# Fitting a minibinder to a Streptomyces phosphopantetheine-binding protein

A serine in an Asp-Ser-Leu motif, the classic attachment point for a phosphopantetheine arm, marks this site on our target, a phosphopantetheine-binding protein from Streptomyces. Facing it is a 77-residue helical minibinder. Every structure and binding outcome here is a computational prediction, not a measurement.

The target sequence: MLSTTPNDELTDRVWPDRFEHIIRKYVPLLPKDKDLPPEAALADLGLDSLGIVSLIIDLEDAFDFAIPDESLTAQTFSTPAGLWAELSSIIDKDGCSPRGETSHGV

The starting binder: SSEEIERRKRRIRRALERVERISGVIVPILEEWLREEGGLDEDEIEERVERADEELDEYKEQLKEELEELEEEEEED

This is the structural model for those sequences.
């Protein structure tokens, strides 16, 4: 199955404003008036090792969830689109509530 | 108010858990990252990892201190 959805400019941001605000705190090489490129290397934008730590903390706080250890990899923090894709997957899982949430010993 | 104290205490506990988790996984993340950048030798990579660890320790200390202050307010009641 081929899917042809060419778009990147005016299709709205892939991610919410809160995500972008947090990212911009830790990519000091990105000019304020320039868009955050979805596939740019975050390291090239100035994200460093200390920034990754702070970024994780701010994201978990802003979206009120915990990022699983398996998602905390160098790959996850390579690009903004990749990071948001991983976070979206986590949030989507958390939004689904199975039946009988108290049906067994947790 | 006691409601506000509980809320702040809970946020600090969660932040400590996050920082402690990150401390446990930060080394492999930073090493892969720094190798992908290139231009750094093993000594430079190790130095940056150690600095990140120190910054996390300082942050943990700040959070613990604030939590202790909130616990004192709660205990007085």

Each step makes one mutation in the binder and compares it with the parent sequence, the best design so far.

## Arginine 21 to tyrosine

Is this mutation predicted to strengthen binding, weaken it or change nothing? No change. Arg21, in the binder's first helix, forms salt bridges with target Glu60 and Asp69. Tyrosine instead hydrogen-bonds to Asp69 and leans on Leu72 as the binder shifts, perhaps an even trade.

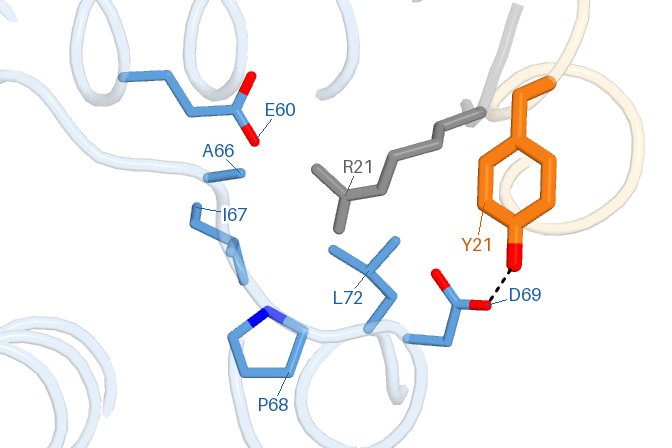
Arginine 21 to tyrosine near target Glu60, Asp69 and Leu72, with the old side chain gray, the new one orange and target residues blue. These views use one predicted model apiece and draw its polar contacts as dashes; the text goes by what most predictions agree on, which may be fewer bonds.

## Tyrosine 59 to phenylalanine

Is the phenylalanine variant a stronger binder? No, it is predicted to bind about as well. This second-helix ring loses its hydroxyl and swaps target Ile57 for Leu50, one hydrophobic partner for another.

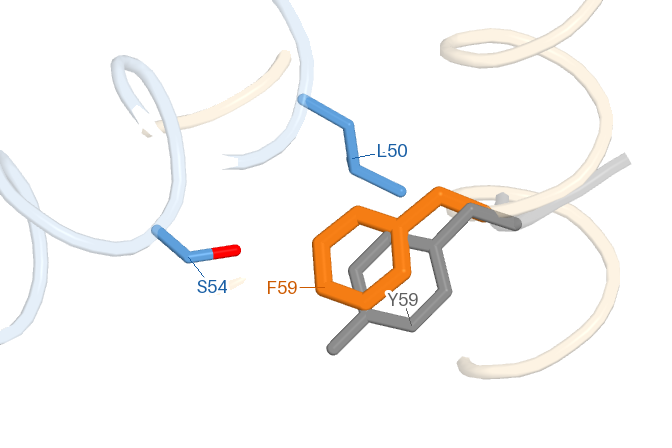
Tyrosine 59 to phenylalanine, overlaid near target Leu50 and Ser54.

## Leucine 56 to tyrosine

How does predicted binding shift with tyrosine here? It doesn't. Leu56, in the second helix, rests against target Val53. Tyrosine keeps that contact and also reaches Leu50, to no evident benefit.

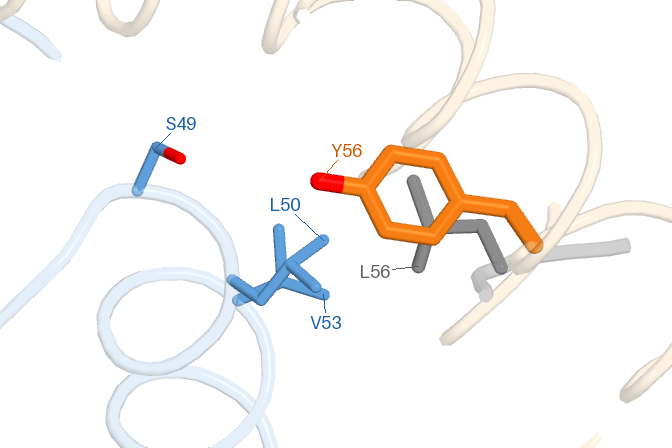
Leucine 56 to tyrosine beside target Leu50 and Val53.

## Arginine 51 to asparagine

Where does this variant rank in predicted binding? Level with the parent sequence. Arg51, in the second helix, only grazes target Leu50, and asparagine finds no lasting partner. The binder shifts, but there seems little to lose at this position.

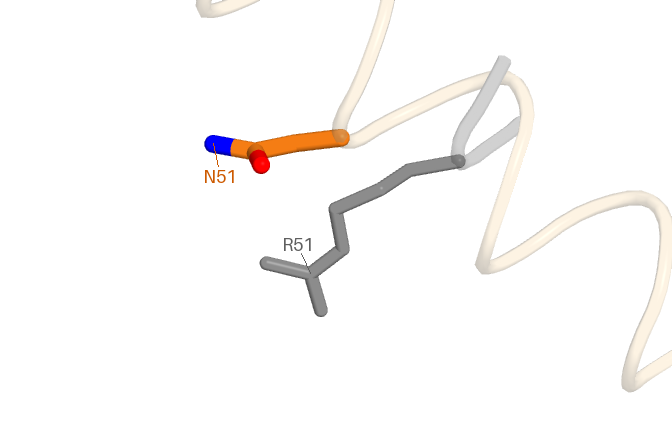
Arginine 51 to asparagine, with no target residue close enough to show.

## Glutamate 32 to aspartate

True or false: this mutation boosts predicted affinity? False; it stays level. Shortening this first-helix side chain keeps its charge but loosens its contact with target Ala74, which appears to matter little.

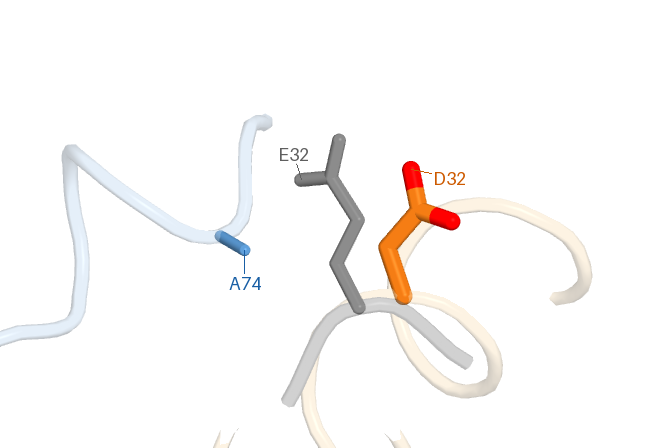
Glutamate 32 to aspartate beside target Ala74.

## Valine 25 to alanine

Stronger, weaker or unchanged with alanine? Stronger, the prediction says. Val25, in the first helix, just brushes target Leu72, whereas the smaller alanine settles against it. The binder moves, bringing its Ile26 onto target Ser49 and Ile52 and its Arg18 onto Ile57, though some other contacts go.

Trimming the side chain may let the helix seat better, and alanine also favors helices. Ala25 joins the parent sequence.

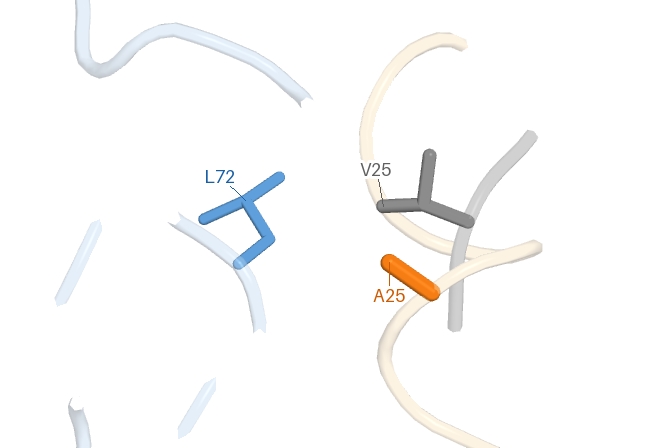
Valine 25 to alanine beside target Leu72.

## Isoleucine 22 to leucine

Does leucine make a stronger binder? No, it is predicted to be weaker. From the first helix, Ile22 spans target Val53, Ile56 and Leu72, while leucine holds only Ile56. The two are isomers, so the position of the branch probably matters on this hydrophobic patch.

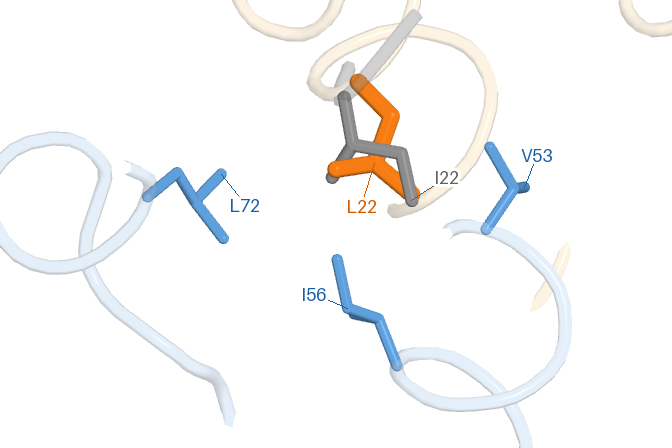
Isoleucine 22 to leucine among target Val53, Ile56 and Leu72.

## Isoleucine 26 to tyrosine

Which way, if any, does modelled binding move? Downward. One helical turn further along, Ile26 nestles against target Ser49, Ile52 and Val53. Tyrosine retains only Val53, and binder Ala25 comes off target Leu72. The ring may be too bulky for the helix to sit closely.

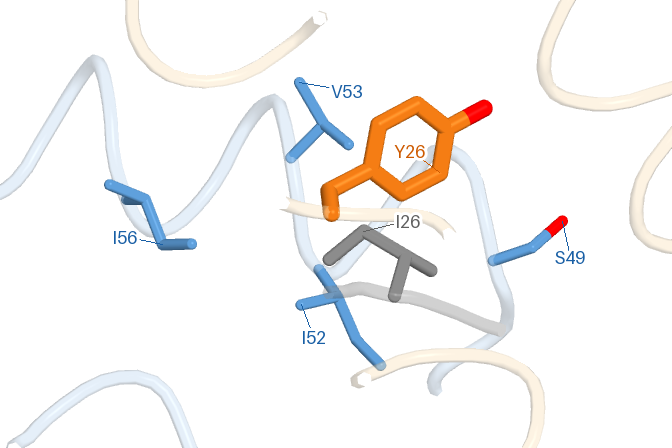
Isoleucine 26 to tyrosine near target Ser49, Ile52 and Val53.

## Valine 19 to isoleucine

How does isoleucine compare with the parent sequence? Its predicted binding is level. Val19, in the first helix, skims target Val53 and Ile57. The extra carbon firms up the Val53 contact without an apparent payoff.

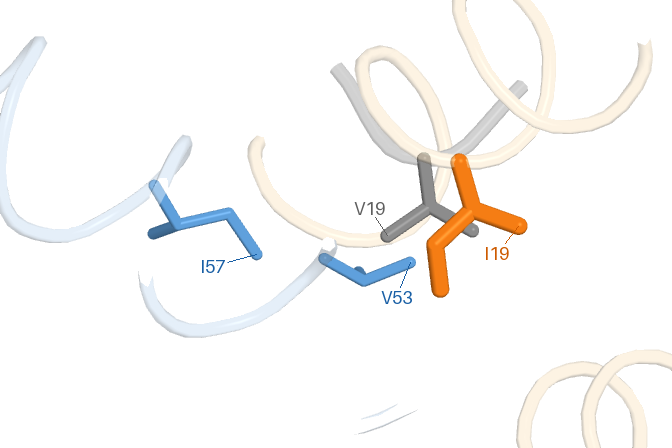
Valine 19 to isoleucine near target Val53 and Ile57.

## Isoleucine 29 to glycine

Is it true that glycine raises affinity? No, predicted affinity falls. Ile29, in the first helix, covers target Leu72, Thr73, Ala74 and Phe77. The glycine variant cannot be placed reliably, so its contacts are unknown. Lost hydrophobic cover and a floppier helix are both plausible causes.

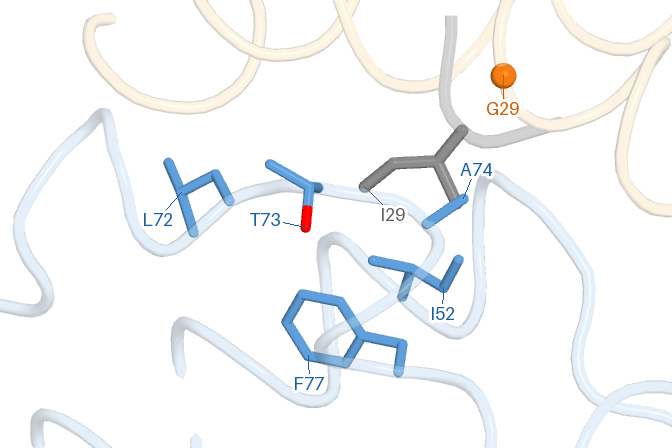
Isoleucine 29 to glycine near target Leu72, Thr73, Ala74 and Phe77.

## Glycine 38 to methionine

Is the result a stronger binder, a weaker one or neither? A much stronger one in the prediction. Gly38, late in the first helix, has no stable target contact, and methionine only lightly meets target Ala43 and Leu47. The binder repositions: its Arg18 gains target Asp61, Leu30 gains Ile52 and Trp33 gains Asp48, while Ala25 and Ile26 give up contacts.

Methionine's own contacts seem too faint to explain the gain; it may steady the helix or favor the new placement. Met38 is carried forward.

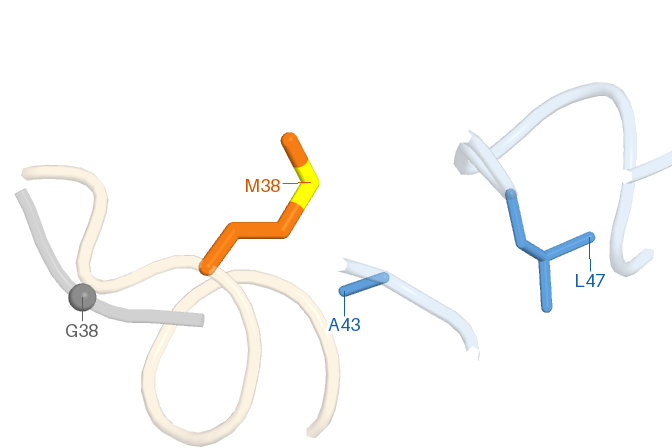
Glycine 38 to methionine, overlaid near target Ala43 and Leu47.

## Tryptophan 33 to tyrosine

Does this variant bind more tightly? No, the prediction is about the same. Trp33, in the first helix, sits among target Ala43, Leu47, Asp48, Ile52, Ala74 and Phe77, hydrogen-bonding to the Phe77 backbone. Tyrosine keeps most of that packing and bonds to the backbones of Ala43 and Leu47 instead. Either aromatic with a hydrogen-bond donor seems to serve.

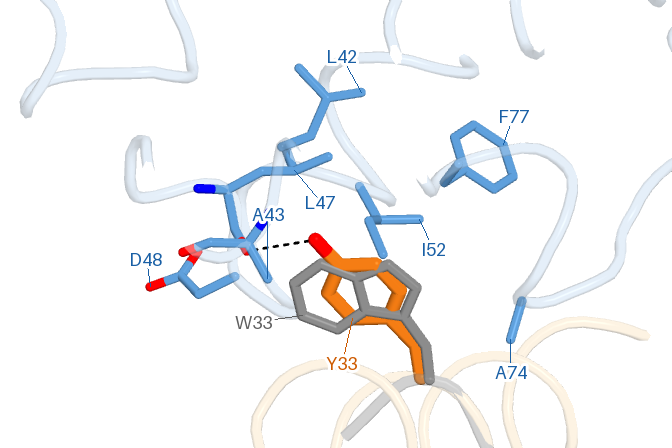
Tryptophan 33 to tyrosine among target Ala43, Leu47, Ile52 and Phe77.

## Glutamate 17 to aspartate

Does predicted binding shift at all? It holds steady. Neither acid at this first-helix position engages the target consistently. Binder Arg21 loses its hydrogen bond to the target's Ile67 backbone, at no apparent cost.

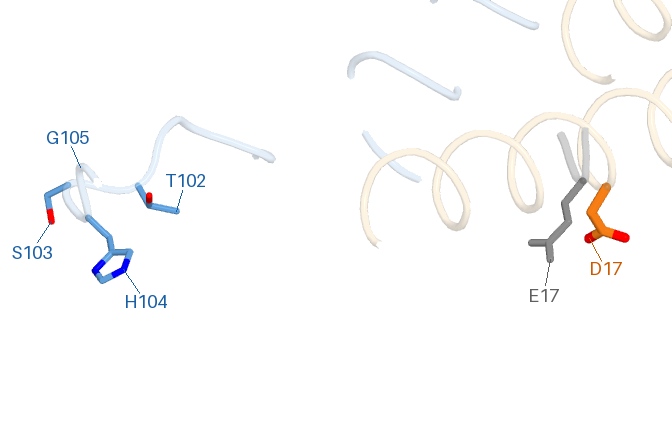
Glutamate 17 to aspartate near target Thr102, Ser103 and His104.

## Leucine 34 to alanine

Should alanine rank above, below or level with the parent sequence? Below, in predicted binding. Leu34, in the first helix, lies against target Ser49, which alanine hardly reaches. Binder Leu30 slips off target Ile52, and binder Trp33 and Glu37 lose hydrogen bonds to target Phe77 and Ser78. Despite gains elsewhere, this suggests leucine helps position its neighbors.

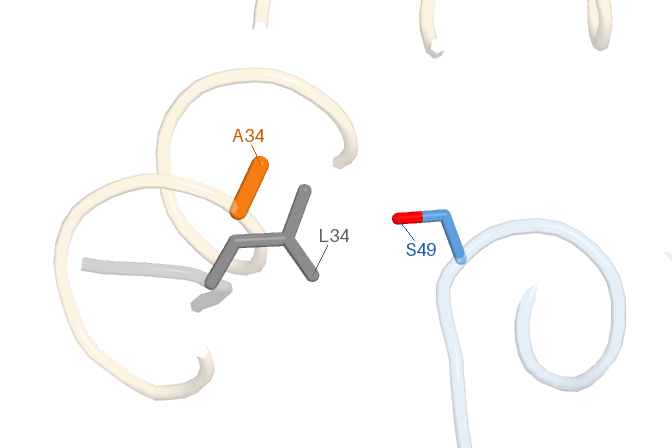
Leucine 34 to alanine beside target Ser49.

## Leucine 30 to phenylalanine

True or false: phenylalanine improves modelled affinity? False; it drops sharply. Leu30, in the first helix, contacts target Ser49 and Ile52. The ring trades hydrophobic Ile52 for charged Asp48, and the binder shifts. Its Trp33 loses the backbone hydrogen bond, and its Glu55 ends up near target Asp48, a probably repulsive pairing.

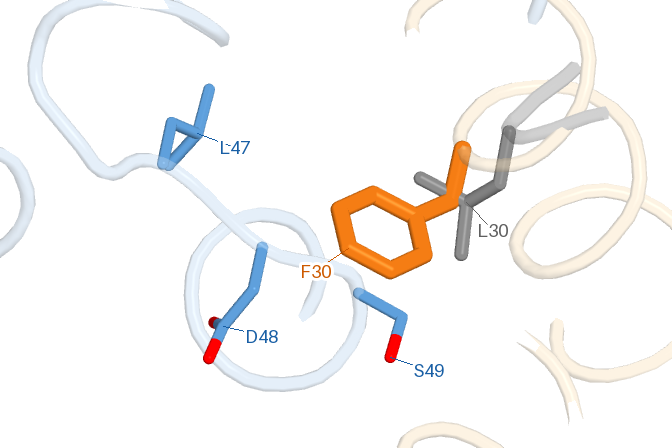
Leucine 30 to phenylalanine, overlaid near target Asp48 and Ser49.

## Arginine 18 to alanine

Is this a gain, a loss or a tie for predicted binding? A large loss. From the first helix, Arg18 stretches across target Ile57, Glu60 and Asp61 and forms a salt bridge with Glu60. Alanine scarcely reaches Ile57 and Glu60. This acidic patch likely rewards arginine's length and positive charge, though the mutation cannot separate the two.

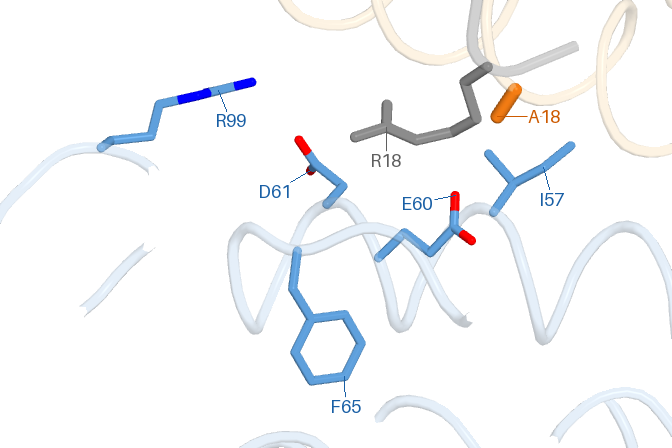
Arginine 18 to alanine near target Ile57, Glu60 and Asp61.

## Alanine 52 to glutamine

Is the glutamine variant stronger? No, it is predicted to be far weaker. Ala52, in the second helix, is just within reach of target Leu50 and Val53. Glutamine presses against Ser49 and Leu50 and hydrogen-bonds to both, but binder Arg18 leaves target Ile57 and binder Trp33 leaves Phe77. A larger polar group may crowd this spot, so added hydrogen bonds are no guarantee of progress.

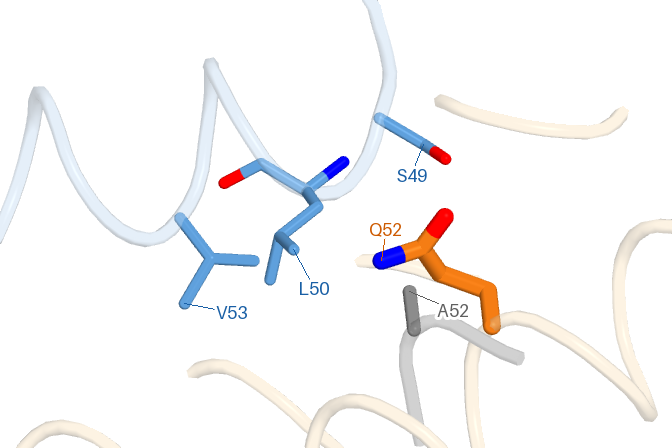
Alanine 52 to glutamine near target Ser49, Leu50 and Val53.

## Tyrosine 59 to methionine

How does methionine shift expected binding? Upward. Both side chains rest on target Ile57, so the contacts don't explain the improvement. Since phenylalanine made no difference in an earlier parent sequence, flexibility may count for more than losing the hydroxyl. Met59 is kept.

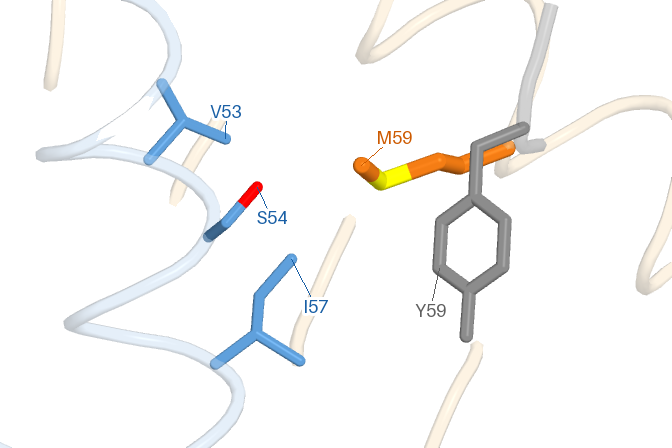
Tyrosine 59 to methionine near target Val53, Ser54 and Ile57.

## Leucine 34 to phenylalanine

Where does phenylalanine stand against the parent sequence? Far below it in predicted binding. The ring still meets target Ser49, but binder Leu30 loses target Ile52, as it does with alanine here. With both smaller and larger replacements faring worse, leucine's particular size and shape appear to matter.

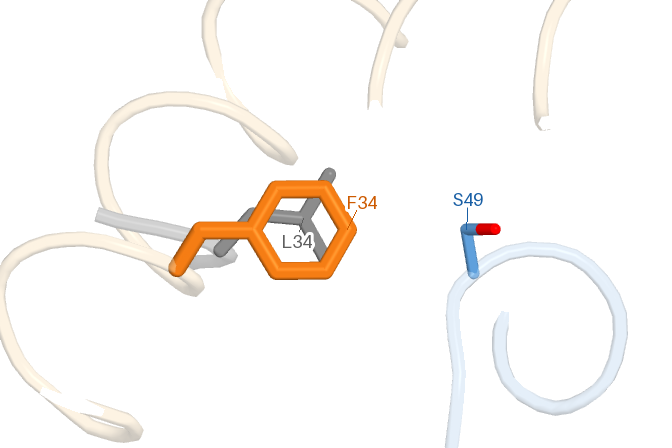
Leucine 34 to phenylalanine beside target Ser49.

## What this target favors

The best design combines valine 25 to alanine, glycine 38 to methionine and tyrosine 59 to methionine. Its interface is confidently modelled, and its predicted binding is far better than the start's.

The final sequence: SSEEIERRKRRIRRALERVERISGAIVPILEEWLREEMGLDEDEIEERVERADEELDEMKEQLKEELEELEEEEEED

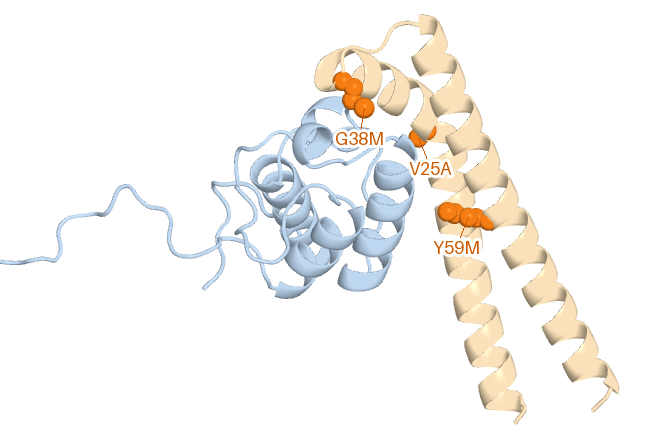
The final complex, with the target pale blue, the binder pale orange and the mutated side chains as orange spheres.

The predictions favor an interface carried mainly by the binder's first helix. At one end, Arg18 supplies a long, positive side chain for target Glu60 and Asp61. In the middle, Ile22, Ile26, Ile29 and Leu30 provide branched aliphatic cover for the largely hydrophobic surface around target Ile52, Val53, Ile56 and Leu72. At the other end, binder position 33 takes tryptophan or tyrosine near target Phe77, and Leu34 sits against target Ser49.

Around that core, they favor small residues at binder positions 25 and 52 and methionine at 38 and 59, while tolerating the changes tried at 17, 19, 21, 32, 51 and 56. They argue against stripping the side chain from 18, 29 or 34, swapping Ile22 for leucine, putting glutamine at 52, or placing aromatic rings at 26, 30 or 34, close to the target's Ser49.